# Fitting a minibinder to lysozyme

This site on lysozyme posed a mixed chemical problem. Nonpolar side chains lay among charged groups and exposed backbone, so a binder had to cover oily surface while compensating for any hydrogen bonds to water that it displaced.

The target sequence was: MLAQMLKQDEGYKETVYWDTEGYPTIGIGHLILKKKTRDMGEINRELSSHVGRIVNDGKISGAEVLALFERDLAAIQRTMMAVPALASVYVELDAVRKTAIENMVFQMGAIGVSKFPGMLRALKAKDWNMAYKQALDSSWAKQTPNRANRVASVLKLGSYAPYEF

The starting 70-residue binder was: RRRFFFMTLDEMIEFFRENADEFIEFFRDLDGDEARELFDDFADEGIFDDDESERFAEFFRDLLSRAFFR

This is the structural model for those sequences.
Amino acid sequence: MLAQMLKQDEGYKETVYWDTEGYPTIGIGHLILKKKTRDMGEINRELSSHVGRIVNDGKISGAEVLALFERDLAAIQRTMMAVPALASVYVELDAVRKTAIENMVFQMGAIGVSKFPGMLRALKAKDWNMAYKQALDSSWAKQTPNRANRVASVLKLGSYAPYEF
Amino acid sequence: RRRFFFMTLDEMIEFFRENADEFIEFFRDLDGDEARELFDDFADEGIFDDDESERFAEFFRDLLSRAFFR
Repeated sequence: MLAQMLKQDEGYKETVYWDTEGYPTIGIGHLILKKKTRDMGEINRELSSHVGRIVNDGKISGAEVLALFERDLAAIQRTMMAVPALASVYVELDAVRKTAIENMVFQMGAIGVSKFPGMLRALKAKDWNMAYKQALDSSWAKQTPNRANRVASVLKLGSYAPYEF
Repeated sequence: RRRFFFMTLDEMIEFFRENADEFIEFFRDLDGDEARELFDDFADEGIFDDDESERFAEFFRDLLSRAFFR
């Protein structure tokens, strides 16, 4: 379910593209370099390292997209479980609300999500309406309002209805 | 991609300092490979030049060393 959510939120591309900030990206929101570069030589070299084969045309397969996504998911789970304020709330959530938190960590990092103390307190108390309000009372909601509303609605409802699965 | 969600070096260091005891407890059971992997994972949440990356690595190693003496 998380992959389906993130395909909608991040997009899905098998060819290198540049995100709204100018960073070279591929797959399901997979950042290739934290450098605003259009140099395909350096982009292909870094992408080659990520996928474990020579890439010279800025293109990867669907299987390679999934492999990168699984690595990115494993990485966010490791950081999330290493941040006690976040981990202690996450582990008590139902599976659906767990994916909403994973979506947030994918977008802003585990440290970033730990900066939602009102949301985390509300989630711990299972006060879903307050968790929704606290999540949207944020710069996150101002800058990515449609995604923030979808994810926060999953926290409120405990269902994927905002993604229309 | 994420619009504004990279951490600065100072923000990351301050976060780890504010929560140091909890991180030290978590780190106590990590082996060297797990610690390197976690370092790389957290570094991915930041946007650092080469000097800042080295400073973060030094900071993280120091934090880990405190776990080994506990």

The binder met the target through an N-terminal loop, two helices and the loop after the second helix. Each mutant was made from, and compared with, the best design so far, called the template. All structures and binding effects were computed rather than measured, and however reasonable they seem, they remain predictions.

## R to H at position 2, D to W at position 41

With H2 and W41, the mutant ranked far worse. In the template, R2 lay against target Q107, while D41 in the second helix formed a salt bridge with target R78. Exchanging that acid for a bulky ring may have been costly, but the mutant could not be placed reliably enough to tell.

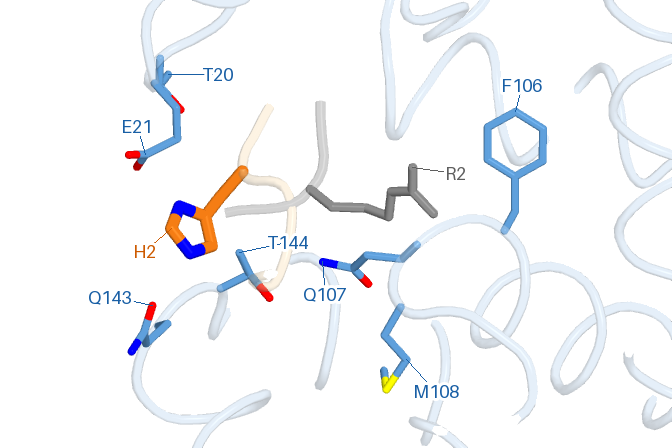
R to H at position 2, overlaid on the template's pose, with the old side chain gray, the new one orange and target residues, including F106 and Q107, blue. Throughout, dashed lines are the polar contacts of just the one model drawn; some don't hold up in repeat predictions, and the text doesn't count them.

## F to M at position 26, D to A at position 44

Introducing M26 and A44 left the ranking about level, and the template stayed. In the first helix, M26 still reached target A82 but no longer M81. A44 preserved the hydrogen bond to target K34, which came from the binder's backbone and needed no acidic side chain.

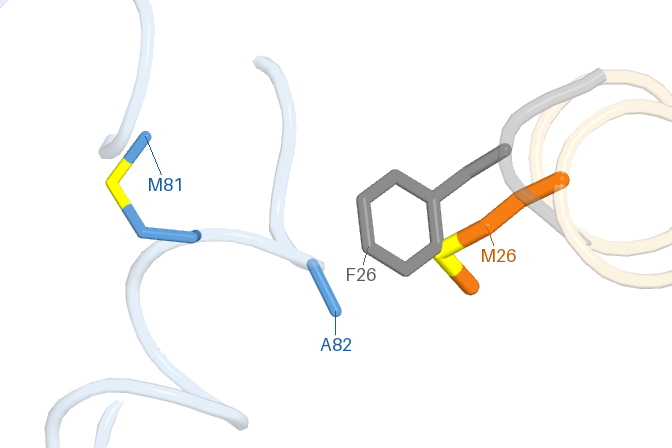
F to M at position 26, beside target M81 and A82.

## F to G at position 4, G to A at position 46

G4 and A46 made no appreciable difference to predicted binding and were not kept. F4 had rested on target W140, whereas G4 only grazed target Q143, suggesting that this ring was dispensable. A46 maintained the backbone hydrogen bond to target K34, although binder D44 lost its own.

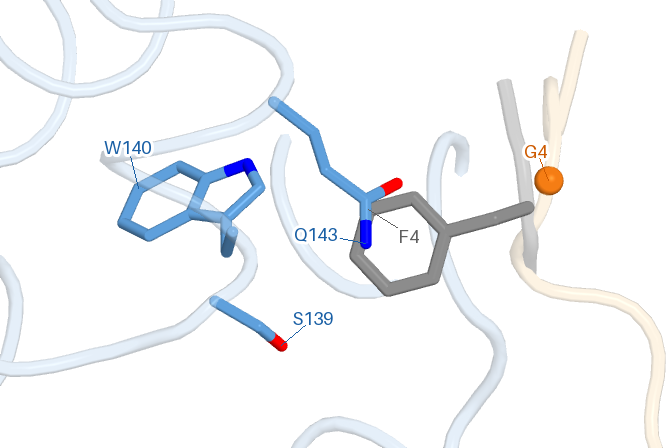
F to G at position 4, near target W140 and Q143.

## R to Y at position 1, D to L at position 41

The Y1 and L41 mutant was predicted to bind more weakly. Residue 1 moved from target L31 to F106. L41 lay against target A75, R78 and T79 but could not form the salt bridge, and binder L38, F42 and E45 lost contacts with target T79. Nonpolar packing seemed a poor substitute for the charge pair, although Y1 may have contributed.

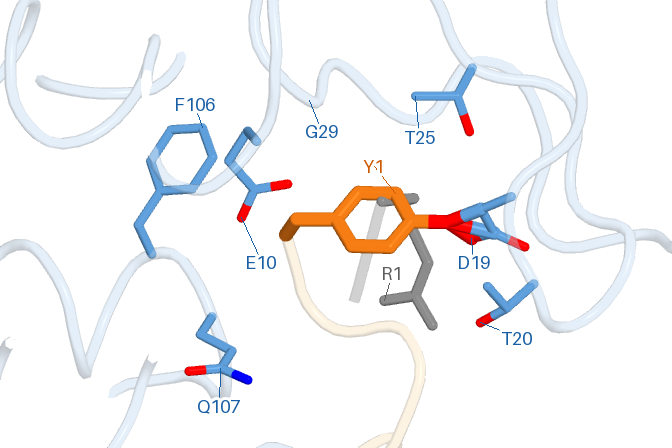
R to Y at position 1, near target F106 and Q107, with the template overlaid on the new pose.

## F to N at position 15, A to Y at position 43, E to S at position 45

N15, Y43 and S45 brought a large predicted loss, with no dependable bound structure. F15 had covered target V83, I111 and S114, and the backbone of A43 had bonded to target K34. E45 had hydrogen-bonded to target T79 and the backbone of A110 and I111. At that helix start, exposed amides suit a carboxylate, and serine was probably too short to reach them.

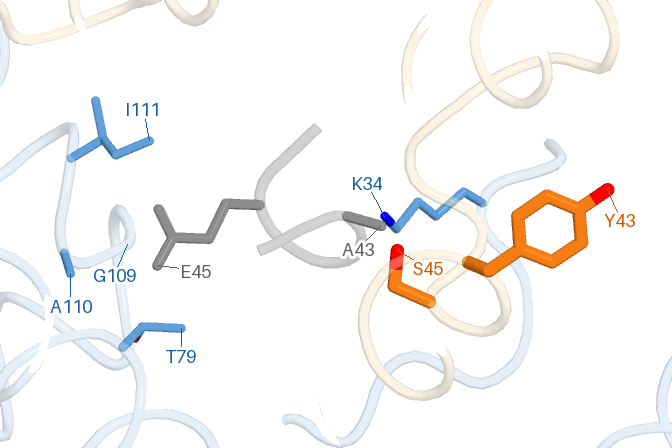
E to S at position 45 and A to Y at position 43, overlaid on the template's pose near target K34, T79 and A110.

## R to H at position 3, F to V at position 42, G to W at position 46

The combination of H3, V42 and W46 ranked far worse, and its placement was uncertain. R3 had only brushed target E21, but F42 had spanned target T79, A82, V83 and I111. Valine may have underfilled that patch, while tryptophan may have crowded the loop where G46 bonded to target K34.

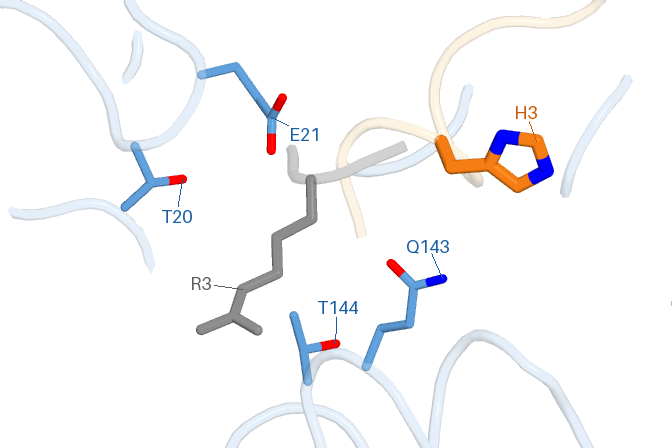
R to H at position 3, overlaid on the template's pose near target T20 and E21.

## L to Y at position 38, E to I at position 45

With Y38 and I45, the modelled interaction became much weaker, and no convincing complex emerged. L38 had fitted against target R78, T79 and A82, where tyrosine may have been too large. Isoleucine's hydrocarbon side chain could supply none of the hydrogen bonds of E45.

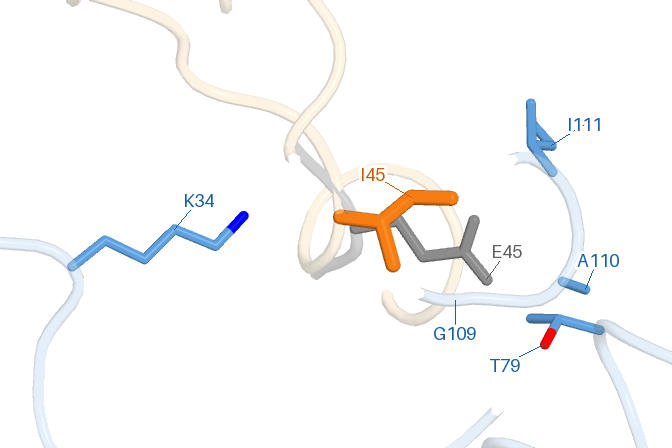
E to I at position 45, near target T79, A110 and I111.

## R to S at position 3, F to A at position 4

The S3 and A4 mutant ranked better and became the template. Where arginine had made little contact, S3 hydrogen-bonded to target D19 and nestled against E21 and Y23. A4 gave up the packing on target W140. A short hydroxyl-bearing side chain apparently suited this acidic corner, though the smaller neighbour may have helped it settle.

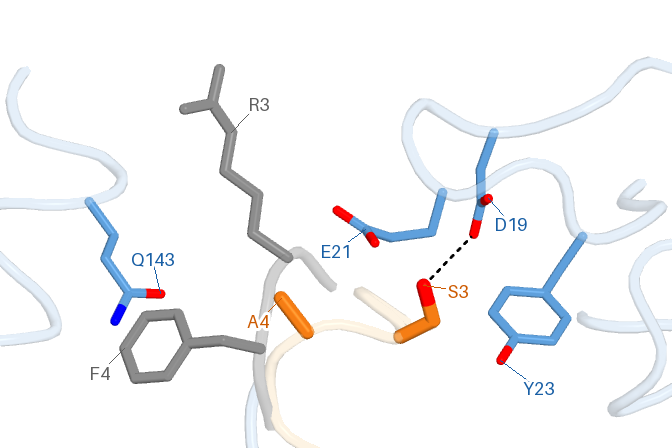
R to S at position 3 and F to A at position 4, near target D19, E21 and Y23, with the previous template overlaid on the new pose.

## F to Y at position 5, F to D at position 6

Y5 and D6 together were predicted to weaken binding greatly. Y5 stayed against target Q107, M108 and W140 and added a hydrogen bond to Q143. D6, however, abandoned target L31 and K34, and binder S3 lost its bond to target D19. Removing a nonpolar side chain at position 6 plausibly loosened the loop.

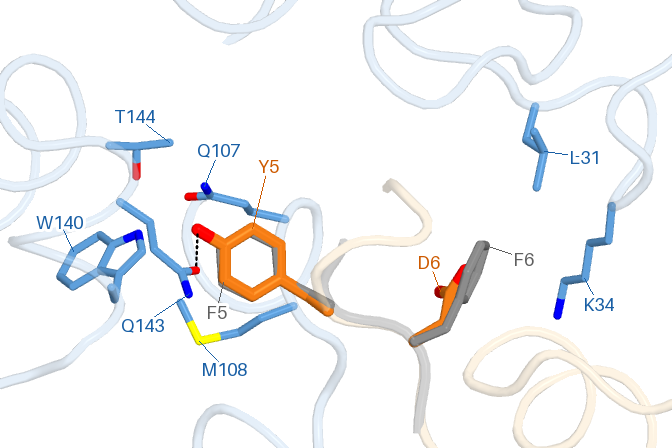
F to Y at position 5 and F to D at position 6, with target L31, K34, W140 and Q143.

## A to P at position 4, F to W at position 15, F to M at position 42

A predicted loss followed from P4, W15 and M42. Proline gained packing on target Q143, but W15 lost target S114, and M42 no longer reached target A82 or V83. The bond from binder S3 to target D19 also disappeared. Flexible methionine may have covered the nonpolar patch less well than a flat ring.

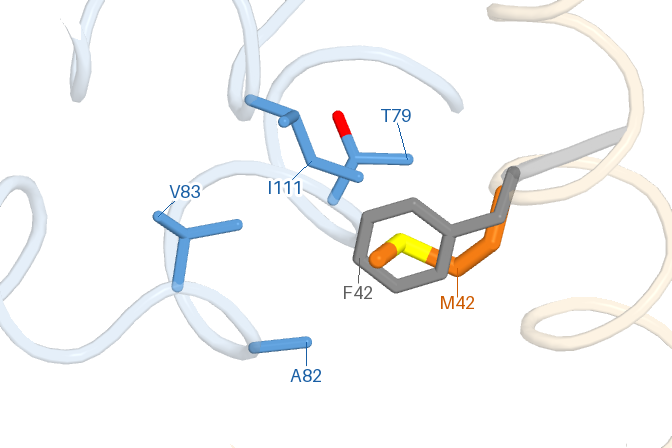
F to M at position 42, with target T79, A82, V83 and I111.

## E to R at position 11, E to K at position 45

The charge reversals to R11 and K45 ranked far worse, leaving no trustworthy bound model. E11 had scarcely met target K115, so position 45 was the likelier cause. Lysine would bring positive charge to the target's backbone amides at A110 and I111, where glutamate had accepted hydrogen bonds.

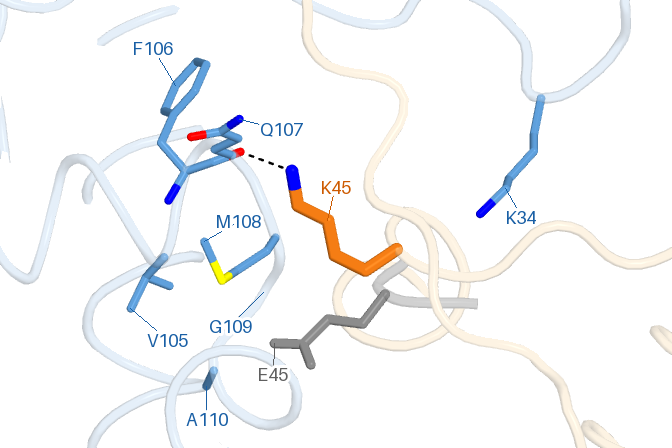
E to K at position 45, near target K34, G109 and A110.

## F to I at position 6, L to I at position 38, D to L at position 44

The mutant carrying I6, I38 and L44 was predicted to bind much more weakly. I6 only skimmed target L31, I38 loosened from target A82, and L44 lost both the salt bridge and the backbone bond to target K34. Isoleucine branches close to the backbone, so its shape may have fitted poorly despite being nonpolar.

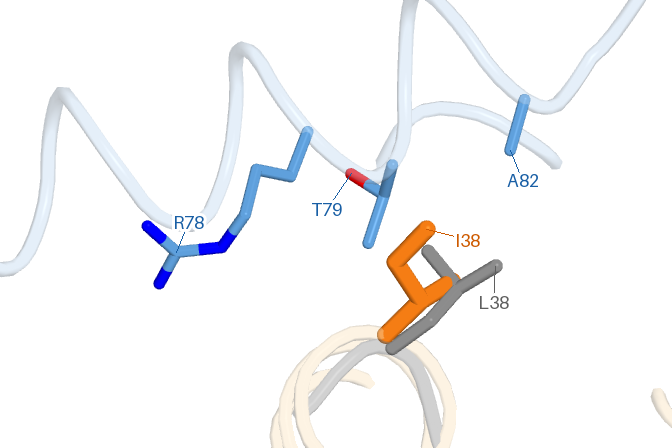
L to I at position 38, beside target R78, T79 and A82.

## F to W at position 6, E to Q at position 22

With W6 and Q22, the ranking hardly moved, and the template was retained. Q22 met target P84 as glutamate had. W6 added target Y23 to its contacts with L31 and K34, but binder S3 lost its hold on target D19 and E21, perhaps cancelling the benefit.

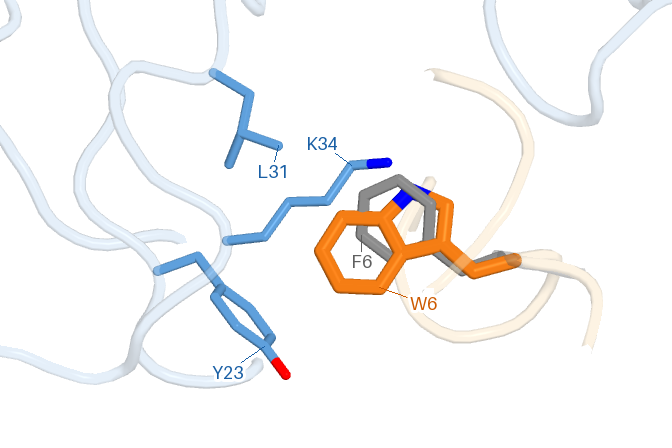
F to W at position 6, with target Y23, L31 and K34.

## R to M at position 1, F to Y at positions 15 and 26

The modelled interaction grew stronger with M1, Y15 and Y26, and all entered the template. R1 had made little contact, whereas M1 rested on target T20 and T144, and neighbouring binder R2 gained a bond to the backbone of target F106. Y15 added a hydrogen bond to target S114, while Y26 stayed on target M81 and A82. Their separate contributions were unresolved.

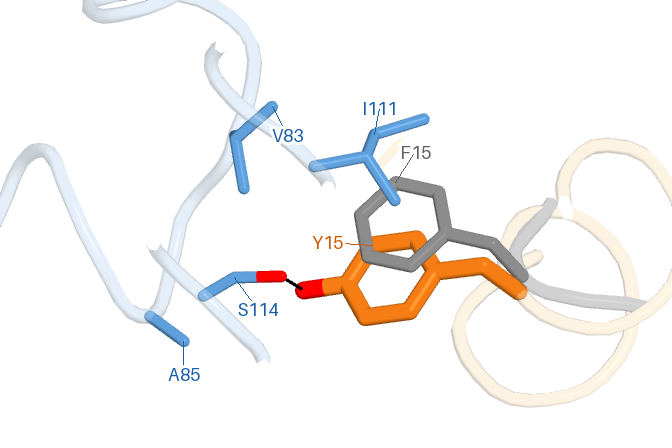
F to Y at position 15, with target V83, I111 and S114.

## R to D at position 2, S to E at position 3, Y to F at position 15

The D2, E3 and F15 mutant ranked worse. D2 exchanged arginine's bonds to the backbone of target G29 and F106 for a backbone bond to Q107. E3 bonded to target T20 instead of D19 and sat near target E21, probably incurring charge repulsion. F15 lacked the hydroxyl that had bonded to target S114.

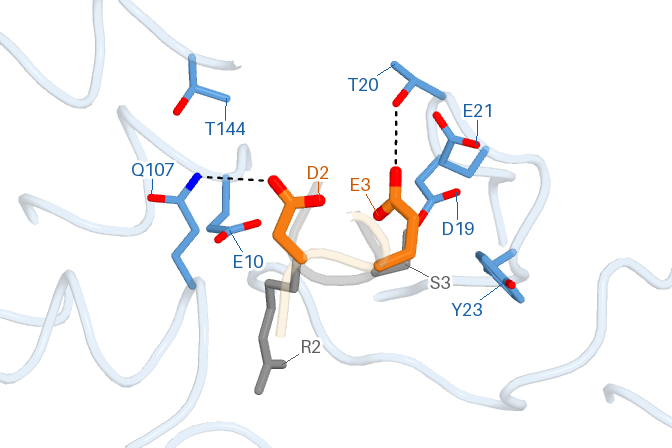
R to D at position 2 and S to E at position 3, near target E10, D19, T20 and E21.

## S to A at position 3, F to Y at position 42, E to D at position 45

A3, Y42 and D45 produced a large predicted loss. A3 lost the bond to target D19. Y42 bonded to the backbone of target A82 but retained packing only on I111. D45, a methylene shorter than glutamate, lost the bonds to target T79 and A110, suggesting that reach mattered as well as charge.

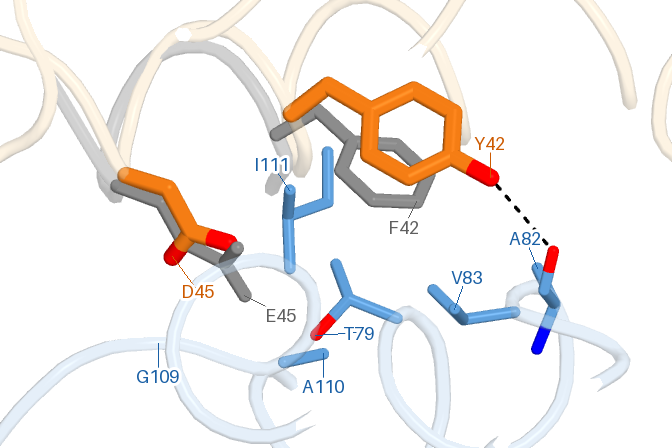
E to D at position 45 and F to Y at position 42, with target T79, A82, A110 and I111.

## E to Q at position 11, E to D at position 45, I to V at position 47

Predicted binding weakened with Q11, D45 and V47. Position 11 made little contact before or after. D45 again failed to reproduce glutamate's hydrogen bonds, while V47 lost target Y23 and only grazed K34. Both shortened side chains apparently fell short of their partners.

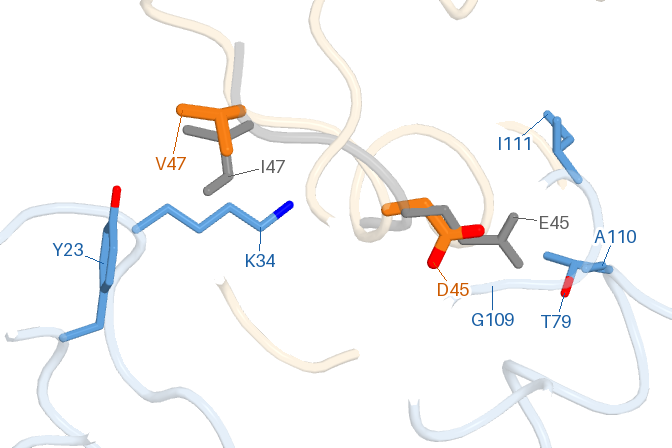
E to D at position 45 and I to V at position 47, with target Y23, K34, T79 and A110.

## F to L at position 6, Y to F at position 15, F to A at position 27

The L6, F15 and A27 mutant was predicted to bind more tightly and became the template. Residue 6 shifted from target L31 to K34, and binder S3 gained packing on target L31. F15 kept target V83 and I111 but lost S114, so that hydrogen bond appeared dispensable. Position 27 had no lasting target contact in either form. These contacts did not clearly explain the gain.

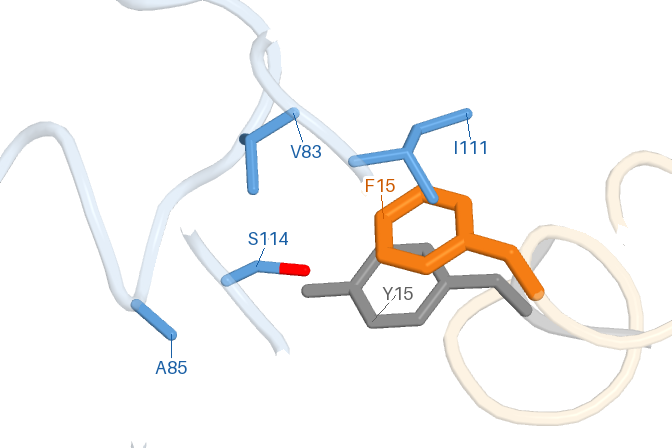
Y to F at position 15, with target V83, I111 and S114.

## The resulting design and the preferences of the site

This last template was the best overall and ranked far better than the start. It carried M1, S3, A4, L6, Y26 and A27, with position 15 restored to phenylalanine.

Its sequence was: MRSAFLMTLDEMIEFFRENADEFIEYARDLDGDEARELFDDFADEGIFDDDESERFAEFFRDLLSRAFFR

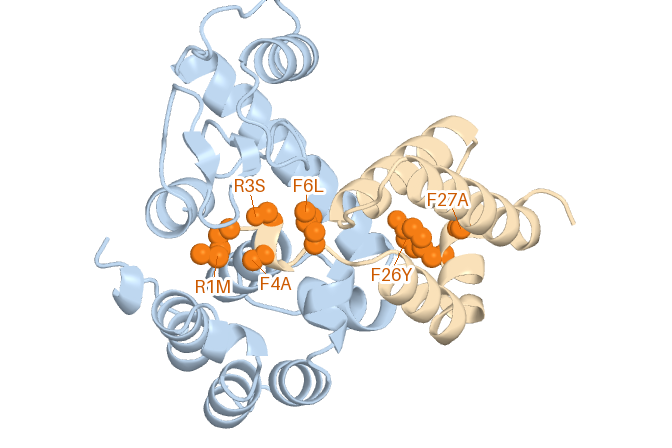
The final complex, with the target pale blue, the binder pale orange and side chains that differ from the start as orange spheres.

Because replacements always came in groups, preferences at single positions remained inferences. In the binder's helices, the predictions favored F15, L38 and F42 over the nonpolar patch around target A82, V83 and I111, an acid at position 41 facing target R78, and glutamate at position 45 reaching target T79 and the backbone of A110 and I111. The nearby binder backbone held target K34, supported by binder D44 and I47.

In the N-terminal loop, they favored M1 and R2 alongside a small hydrogen-bond donor at position 3 for target D19, a small residue at position 4, phenylalanine at position 5 against target M108 and W140, and leucine or an aromatic ring at position 6. They disfavored mutants with acids at positions 2, 3 or 6, isoleucine at 6 or 38, nonpolar residues at 41, or any tested replacement of F42 or E45, even a conservative one.